Substitutions in a nanobody modelled against a Clp protease subunit

The starting design is a 126-residue nanobody (VHH) modelled against the ATP-dependent Clp protease proteolytic subunit from Planctomycetota. All structures and effects on binding described here are computed rather than measured, and may be mistaken. Residues are numbered sequentially along each chain, not by an antibody scheme.

Target sequence: MCVSERRREPKPGISVGQSPAWHLPDSERNRTPWEIPLCGDLTDRQSDLIGRLIEVAPRSCGILYFDSCGGSVYTGLALATIIRTRGLRVTGLVVGECSSAALMPFAACRSRFVTVQSTLLFHPMRWQSETDVRLDEATEWARHFKTLEADLDGVLSRLFGIEPETLHKWTHPGRFVSGPELSDAGLATLIDPFEHSDLWQTVRSTCTRTP

Starting nanobody: QVQLQESGGGLVAAGGSLRLSCAASGNTILINRMGWYRQAPGKERELVASITYTGKAYYADSVKGRFTISRDNAKNTVYLAMASLKPEDTAVYYCAAGVGQITIERMRRGTGYDYWGQGTQVTVSS

Modelled complex:
């Protein structure tokens, strides 16, 4: 169950003066990867996060920190789409939870990390009806969302690189998946920040590693 | 970098037992899956067994019930206990370790591993 109790803070303004590091060949750059949080509820328009992902150089590397219960499926899809179309070499790290719609940008990451304490929730798509819905409206919405769910489950399967049948066992009827379970399935690398110090340099190296 | 060192191979009579060890050294903190693969002359390298950091083990059908993989995370070492050895088990046995995301399909094919040992010869006489 996704629950957000945090008060909405005013979002930071657009970053000005960002170095145009993408003007340099990757082989000539000695640089710290960018770090961007993907935290909180995805039900609000996420223009600040989308803006930050557009401001970094195409094909650049960086770290996304996940602590989200999800939200809007289209926001999750948009984030995954931007990561892939801009060629961003993203290392995703689940620092709390990564559930529901947040799974899409996480799956789109080039490298994925979870901790022993990480929790991920896979479940079928949910939608809210309007008040005073006519039967023919409800029928069309059911038809549309059935198709949409199938399409998005397919995208998620492709992004994680697993068989649809494997993913289906988790999404239907829904299941909490622990960090260790996700790692056992080969979908993320398990780390333990409470048993090892200074993991940042190790995680950072996944951004600069060539195929 | 990570280096893998196998040990425990040798010559053994059919029906006998051996225990292979593979110690990982270097920057081992991200090693999640480790495994044993073997290659007989003229054949493709094939899965023997693999094990995740949490201890979940997978075995090739040909060795199920006879071989046991285990792992000591504190020592960064994986073990393969081989019992009821057959001449068909004769091969060079390689240790593999992956820091990346190795799905079950890739594990079965032996792809996606970042590090491989030099191999240790196991010969089972008839």
């Amino acid at each position: 169950m996704c629950v957000s109790e945090r008060r909405r803070e005013p979002k930071p303004g657009i970053s000005v003066g960002q170095s145009p590091a993408w003007h340099l060949p990757d082989s000539e750059r000695n640089r710290t990867p960018w770090e961007i949080p993907l935290c909180g509820d995805l039900t609000d328009r996420q223009s600040d996060l989308i803006g930050r992902l557009i401001e970094v150089a195409p094909r650049s590397c960086g770290i996304l920190y996940f602590d989200s219960c999800g939200g809007s499926v289209y926001t999750g899809l948009a984030l995954a789409t931007i990561i892939r179309t801009r060629g961003l070499r993203v290392t995703g790290l689940v620092v709390g939870e990564c559930s529901s719609a947040a799974l899409m940008p996480f799956a789109a990451c080039r490298s994925r990390f979870v901790t022993v304490q990480s929790t991920l929730l896979f479940h079928p798509m949910r939608w809210q009806s309007e008040t005073d819905v006519r039967l023919d409206e409800a029928t069309e919405w059911a038809r549309h969302f059935k198709t949409l769910e199938a399409d998005l489950d397919g995208v998620l399967s492709r992004l994680f690189g697993i068989e649809p049948e494997t993913l289906h066992k988790w999404t239907h009827p829904g299941r909490f998946v622990s960090g260790p379970e996700l790692s056992d399935a080969g979908l993320a690398t398990l780390i333990d920040p409470f048993e090892h110090s200074d993991l940042w340099q190790t995680v950072r190296s996944t951004c600069t590693r060539t195929p | 970098q990570v280096q893998l060192q196998e040990s425990g191979g040798g010559l053994v009579a059919a029906g006998g037992s051996l225990r292979l060890s593979c110690a990982a050294s270097g920057n081992t903190i991200l090693i999640n899956r480790m495994g044993w693969y073997r290659q007989a002359p003229g054949k493709e390298r094939e899965l023997v067994a693999s094990i995740t950091y949490t201890g979940k083990a997978y075995y090739a059908d040909s060795v199920k019930g006879r071989f046991t993989i285990s792992r000591d995370n504190a020592k960064n070492t994986v073990y393969l206990a081989m019992a009821s050895l057959k001449p068909e088990d004769t091969a060079v046995y390689y240790c593999a370790a992956g820091v990346g995301q190795i799905t079950i399909e890739r594990m079965r094919r032996g792809t996606g591993y970042d590090y491989w040992g030099q191999g240790t010869q196991v010969t089972v006489s008839s």

All three binder loops meet the target. In CDR1, Ile29 and Leu30 rest on a surface that includes target Phe113, Leu199 and Thr202, while Asn32 hydrogen-bonds to target Ser183 and the Leu190 backbone. Binder Arg33 and the CDR2 residues Thr52, Thr54 and Lys56 gather around Asp184 on a target helix. In CDR3, Val99 and Gln101 bond to target Thr189 and the Arg112 backbone, respectively. Each round modifies the baseline, the best design so far, and is compared with it.

Round 1. N32D/T52Q is strongly disfavored by the calculation, which finds no reliable placement for the nanobody. In the baseline, binder Asn32 bonds to target Ser183 and Leu190, and binder Thr52 to target Asp184. Aspartate removes a hydrogen-bond donor and brings negative charge near an acidic residue, while glutamine may be too long to replace threonine. Either could be responsible.

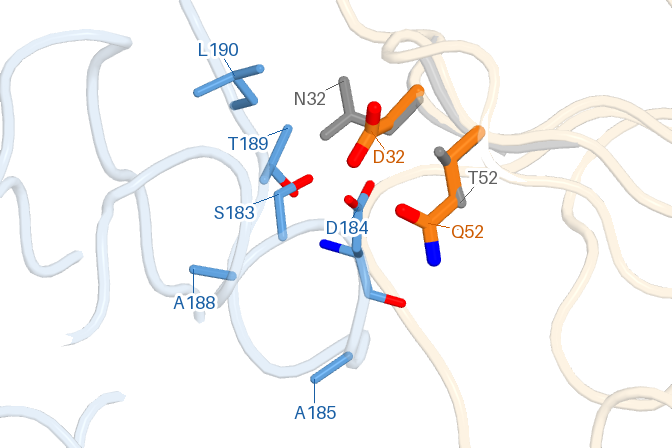
N32D/T52Q laid onto the baseline pose near target Ser183, Asp184 and Leu190, with old side chains gray, new ones orange and target residues blue. Only one of the repeated predictions is pictured each time, with dashes for its possible hydrogen bonds; only those that persist from model to model count as bonds in the text.

Round 2. With I29V/Q101L, the modelled interface deteriorates sharply and the pose becomes uncertain. Valine shortens the CDR1 side chain that lies against target His196, Leu199 and Thr202. Leucine cannot reproduce the side-chain hydrogen bonding of binder Gln101, which reaches the target Arg112 backbone. This round alone does not separate the two effects.

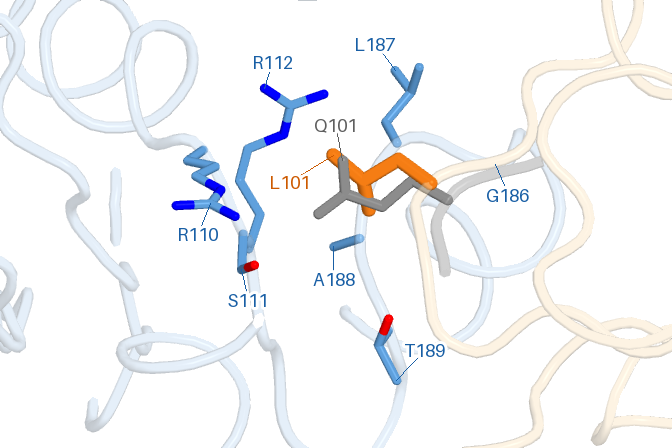
Q101L beside target Arg112, Leu187 and Ala188.

Round 3. V99R/G100D is also heavily disfavored and yields no dependable pose. Binder Val99 bonds through its backbone to target Thr189, which binder Gly100 only grazes. Two larger, charged residues may distort this stretch of CDR3, although no new contacts can be read to confirm it.

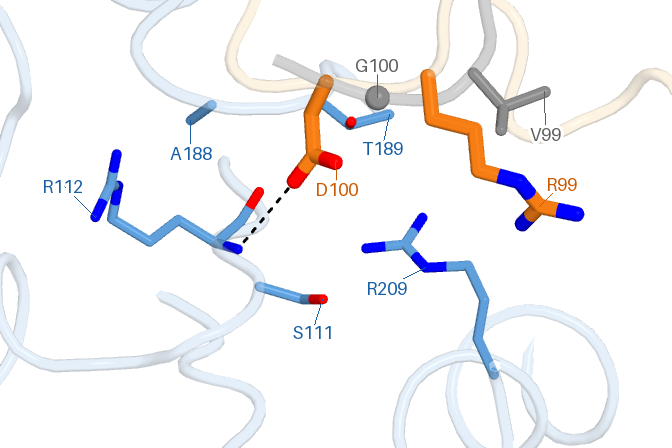
V99R/G100D near target Arg112, Thr189 and Arg209.

Round 4. R33G/G100R causes a large deterioration, again leaving the placement unresolved. Glycine removes the CDR1 side chain that bonds to the target Asp184 backbone. Arginine at binder position 100 adds bulk and positive charge near target Arg112, a second possible cost.

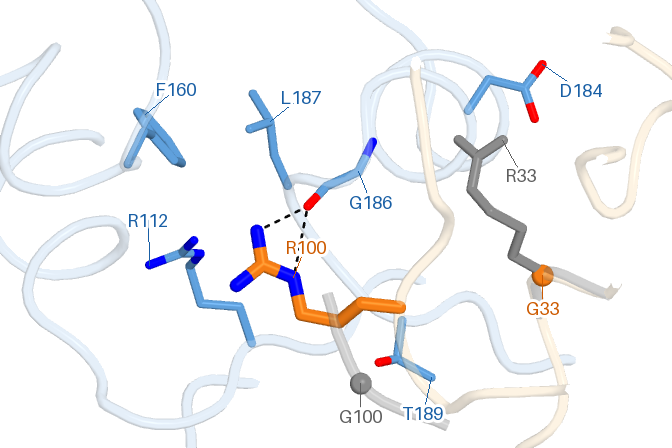
R33G/G100R with target Arg112, Asp184 and Thr189.

Round 5. R106A/D114I improves the modelled interface and becomes the baseline. Neither CDR3 position touches the target consistently, before or after, but the pose shifts. Binder Asn32 gains a bond to the target Ser183 backbone and loses that to Leu190, and both it and binder Leu30 leave target Thr189. Binder Gln101 adds a bond to the target Arg110 backbone and contact with Ser111. The benefit appears indirect, perhaps through loop shape, and cannot be assigned to either substitution.

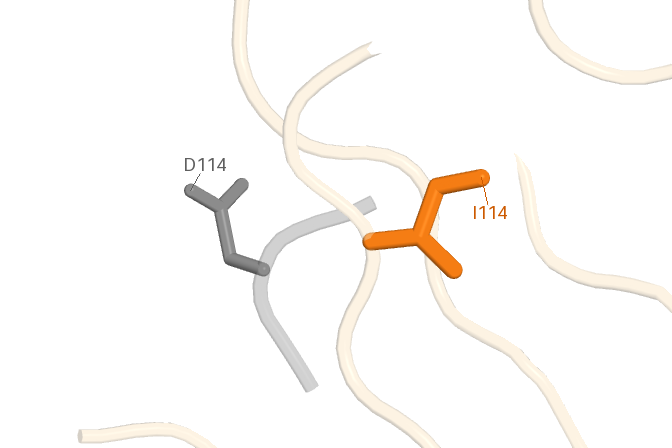
D114I, with no target residue close enough to be drawn.

Round 6. The calculation strongly disfavors K56R/G100Q and cannot settle on a pose. In the baseline, binder Lys56 lies against target Asp184, and binder Gly100 brushes target Ala188 and Thr189. Arginine preserves the charge but has a broader tip, and glutamine adds a side chain where there was none. The contacts do not identify the cause.

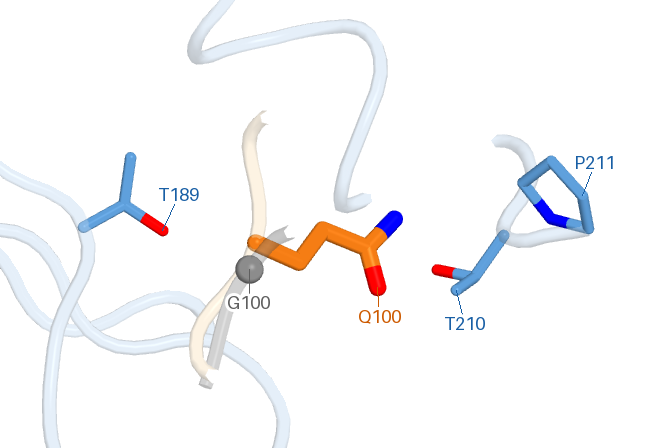
G100Q near target Thr189, Thr210 and Pro211.

Round 7. I29V/Y113Q leaves the modelled interface essentially unchanged, so the baseline stays. Binder Val29 keeps target Leu199 and Thr202 but no longer reaches His196. In CDR3, Gln113 loses the tyrosine's marginal contact with target Arg209. Valine appears tolerable here, which casts suspicion on Q101L in round 2, though the backgrounds differ.

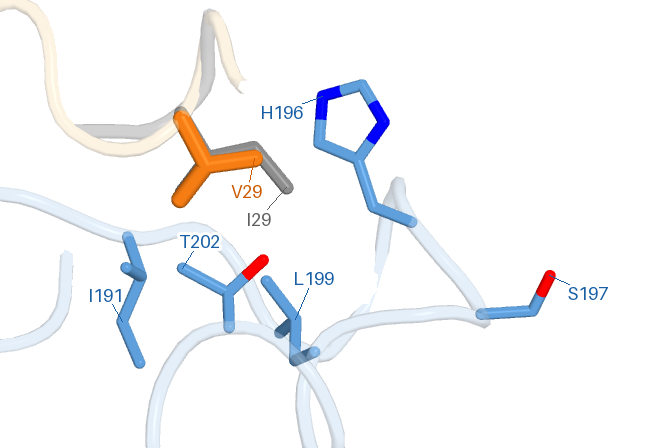
I29V facing target His196, Leu199 and Thr202.

Round 8. Y113D alone is favored by the calculation and is carried forward. Binder Tyr113 only skims target Arg209, and the aspartate makes no persistent target contact. Longer-range attraction to that arginine is conceivable, but no salt bridge appears, and the contacts leave the gain unexplained.

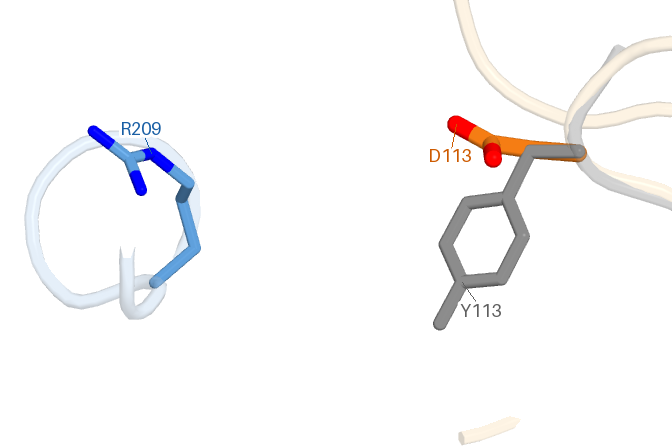
Y113D and target Arg209.

Round 9. Under L30E/R33Y, the modelled interface deteriorates greatly. Binder Glu30 keeps target Thr202 and forms a salt bridge with Arg209, but gives up the leucine's packing against Phe113. Binder Tyr33 loses the arginine's bond to the target Asp184 backbone. The new charge pair apparently cannot offset the combined losses.

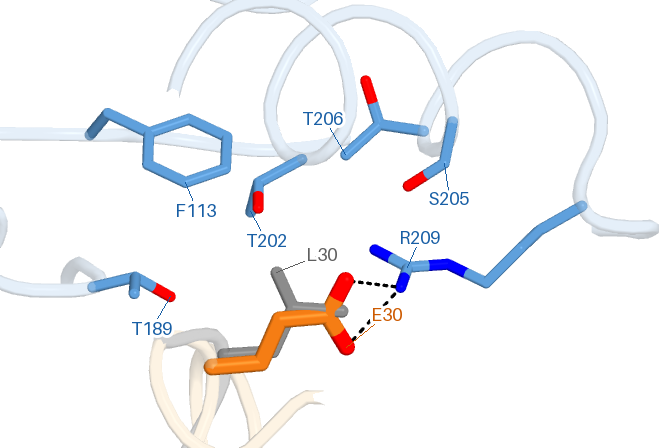
L30E among target Phe113, Thr202 and Arg209.

Round 10. G100T/Q101N makes no clear difference and is not adopted. Binder Thr100 gains a backbone hydrogen bond to target Thr189. Binder Asn101 keeps the bonds to the target Arg110 and Arg112 backbones but loses contact with Leu187 and Ala188. The shorter amide seems to preserve the main polar role, and gains and losses may cancel.

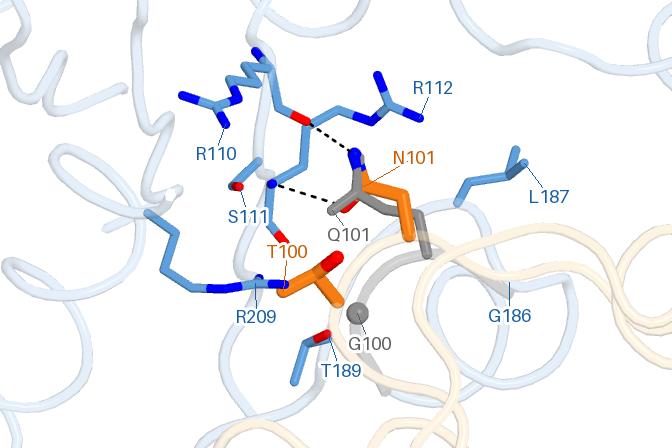
G100T/Q101N alongside target Arg110, Arg112, Leu187 and Thr189.

Round 11. R33N/I102L is disfavored by a wide margin. Binder Asn33, probably too short, loses the bond to the target Asp184 backbone. In CDR3, Leu102 loses the main-chain bond that isoleucine makes with target Gly186, suggesting that altered branching moves the loop. Binder Lys56 also leaves target Asp184, and binder Gln101 loses its bond to target Arg110.

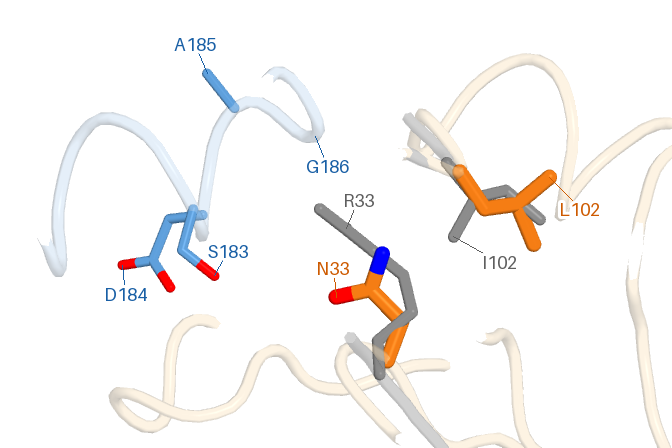
R33N/I102L near target Asp184 and Gly186.

Round 12. The modelled interface deteriorates with R33N/Y53R, though less severely. Binder Asn33 again makes no lasting target contact. In CDR2, Arg53 settles against target Leu190, which the tyrosine scarcely reaches. That added packing does not appear to compensate for the missing bond to target Asp184.

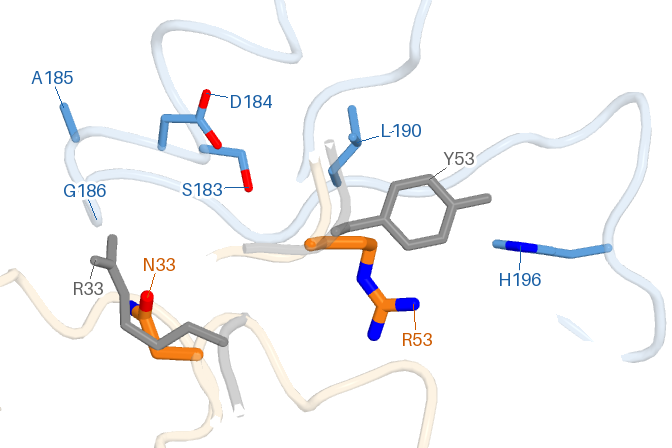
R33N/Y53R with target Asp184, Leu190 and His196.

Round 13. Y53I/G100Q improves the modelled interface and forms the new baseline. Binder Ile53 packs against target Leu190, a natural hydrophobic pairing, in place of the tyrosine's glancing contacts. Binder Gln100 hydrogen-bonds to target Ser111 and Arg209, which glycine has no side chain to reach. Both may contribute. G100Q also appears in round 6, so that loss probably reflects K56R or the earlier background.

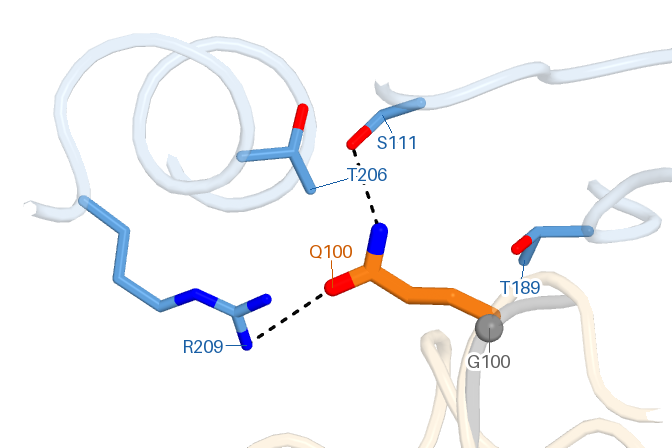
G100Q between target Ser111 and Arg209.

Round 14. L30Q/I53P is strongly disfavored. Binder Gln30 abandons the leucine's packing on target Phe113, Thr202 and Thr206, and binder Pro53 loses target Leu190 and may constrain CDR2. Binder Lys56 leaves target Asp184 and binder Gln100 loses its bond to target Ser111, although binder Gln101 gains target Ala188. Removing two hydrophobic contacts at once plausibly explains the result.

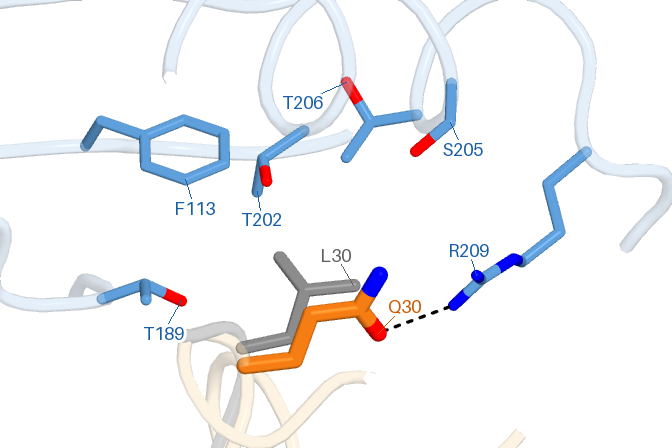
L30Q facing target Phe113, Thr202 and Thr206.

Round 15. A large deterioration follows I29L/T54K. Binder Leu29 keeps target Thr202 but trades Leu199 for His196. Binder Lys54 touches target Pro180 and Leu190 but loses the threonine's packing and hydrogen bond with Asp184. Despite its opposite charge, lysine forms no salt bridge there, perhaps because it is too long. The individual costs remain unresolved.

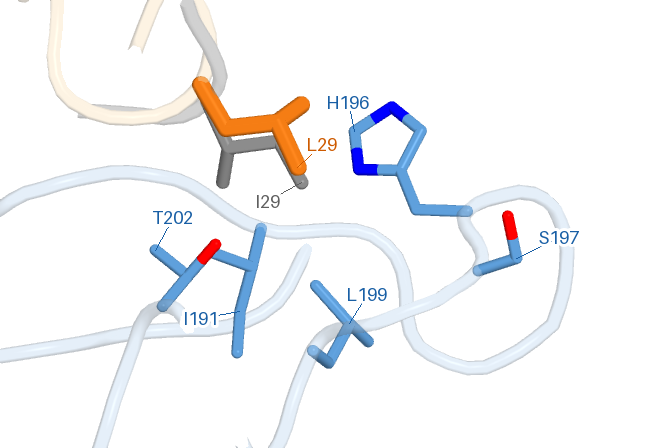
I29L against target His196, Leu199 and Thr202.

Round 16. T52L/Q100L is heavily disfavored by the calculation. Binder Leu52 still touches target Asp184 but cannot hydrogen-bond to it. Binder Leu100 exchanges the bonds to target Ser111 and Arg209 for a backbone bond to Thr189 and packing on Thr206. Binder Ile29 gains target His196, while binder Lys56 loses target Asp184. Both substitutions remove polar groups that have partners.

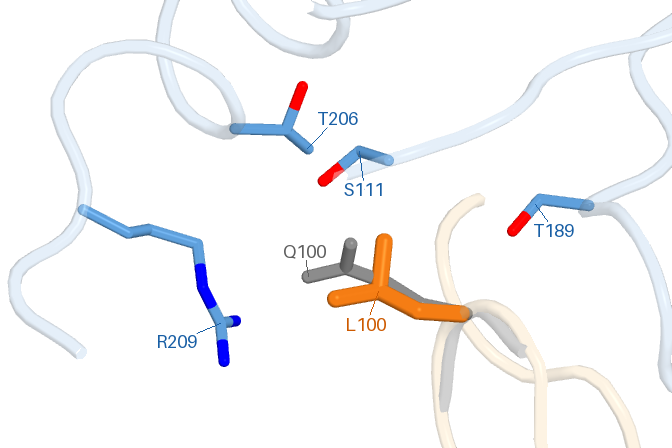
Q100L near target Ser111, Thr206 and Arg209.

Round 17. T52L by itself makes the modelled interface deteriorate sharply. The hydrogen bond to target Asp184 disappears, as does the contact from binder Lys56. Farther away, binder Gln101 and Ile102 lose their bonds to target Arg112 and Gly186, while new packing on target His196 and Ala188 fails to compensate. The small hydroxyl-bearing threonine thus seems to help position the whole interface. Its loss could account for round 16, leaving the cost of Q100L unknown.

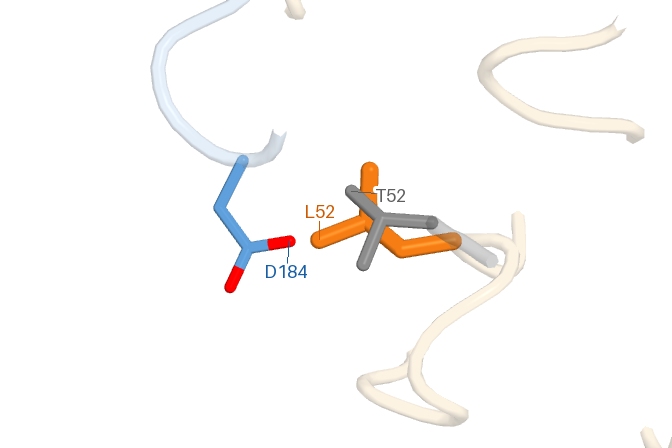
T52L beside target Asp184.

Round 18. N27A/R33M is disfavored. In CDR1, Ala27 loses the asparagine's hydrogen bond to target Thr202. Binder Met33 has much of arginine's length but none of its side-chain donors, and only brushes target Asp184. Binder Gln101 also loses its bond to the target Arg112 backbone. These lost polar contacts are the likely cause.

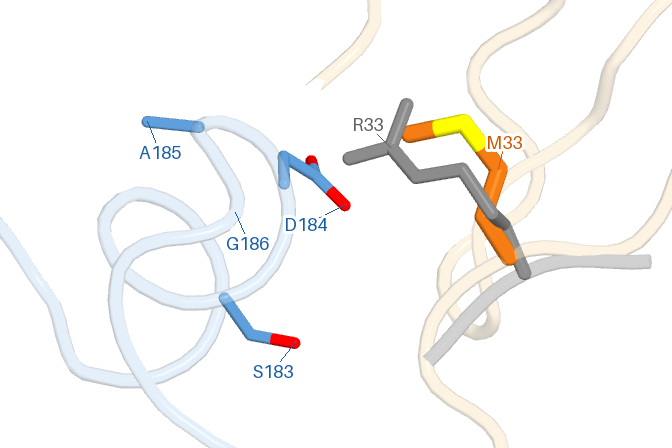
R33M near target Ser183 and Asp184.

The best design is the round 13 baseline, carrying Y53I/G100Q/R106A/Y113D/D114I. The calculation favors it greatly over the start and predicts its interface with confidence.

Final nanobody: QVQLQESGGGLVAAGGSLRLSCAASGNTILINRMGWYRQAPGKERELVASITITGKAYYADSVKGRFTISRDNAKNTVYLAMASLKPEDTAVYYCAAGVQQITIEAMRRGTGDIYWGQGTQVTVSS

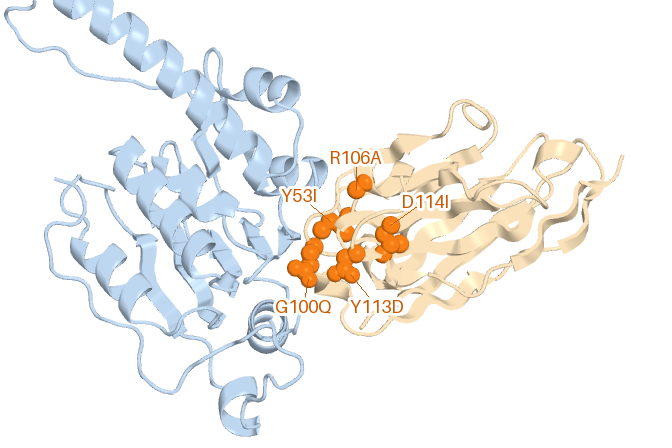
The final complex, with the target pale blue, the binder pale orange and side chains that differ from the start as orange spheres.

The predictions favor a binder that surrounds target Asp184 with well-placed hydrogen-bond donors: short hydroxyl side chains at binder positions 52 and 54 and arginine at 33, with Lys56 alongside and Asn32 bonding to target Ser183. The evidence is most direct for Thr52. Every variant lacking Arg33 is disfavored, but each also carries another substitution.

Beside this polar center, the predictions favor aliphatic residues at binder positions 29, 30 and 53, covering target Leu199, Phe113 and Leu190, respectively. In CDR3 they favor glutamine at 100 to reach target Ser111 and Arg209, an amide at 101 for the target Arg110 and Arg112 backbones, and Ile102 with its main-chain bond to target Gly186. Binder Ala106, Asp113 and Ile114 accompany gains without steady target contact. The changes to avoid, according to the models, are those that replace the donors around target Asp184 or exchange established hydrophobic packing for polar side chains, even where a new salt bridge forms.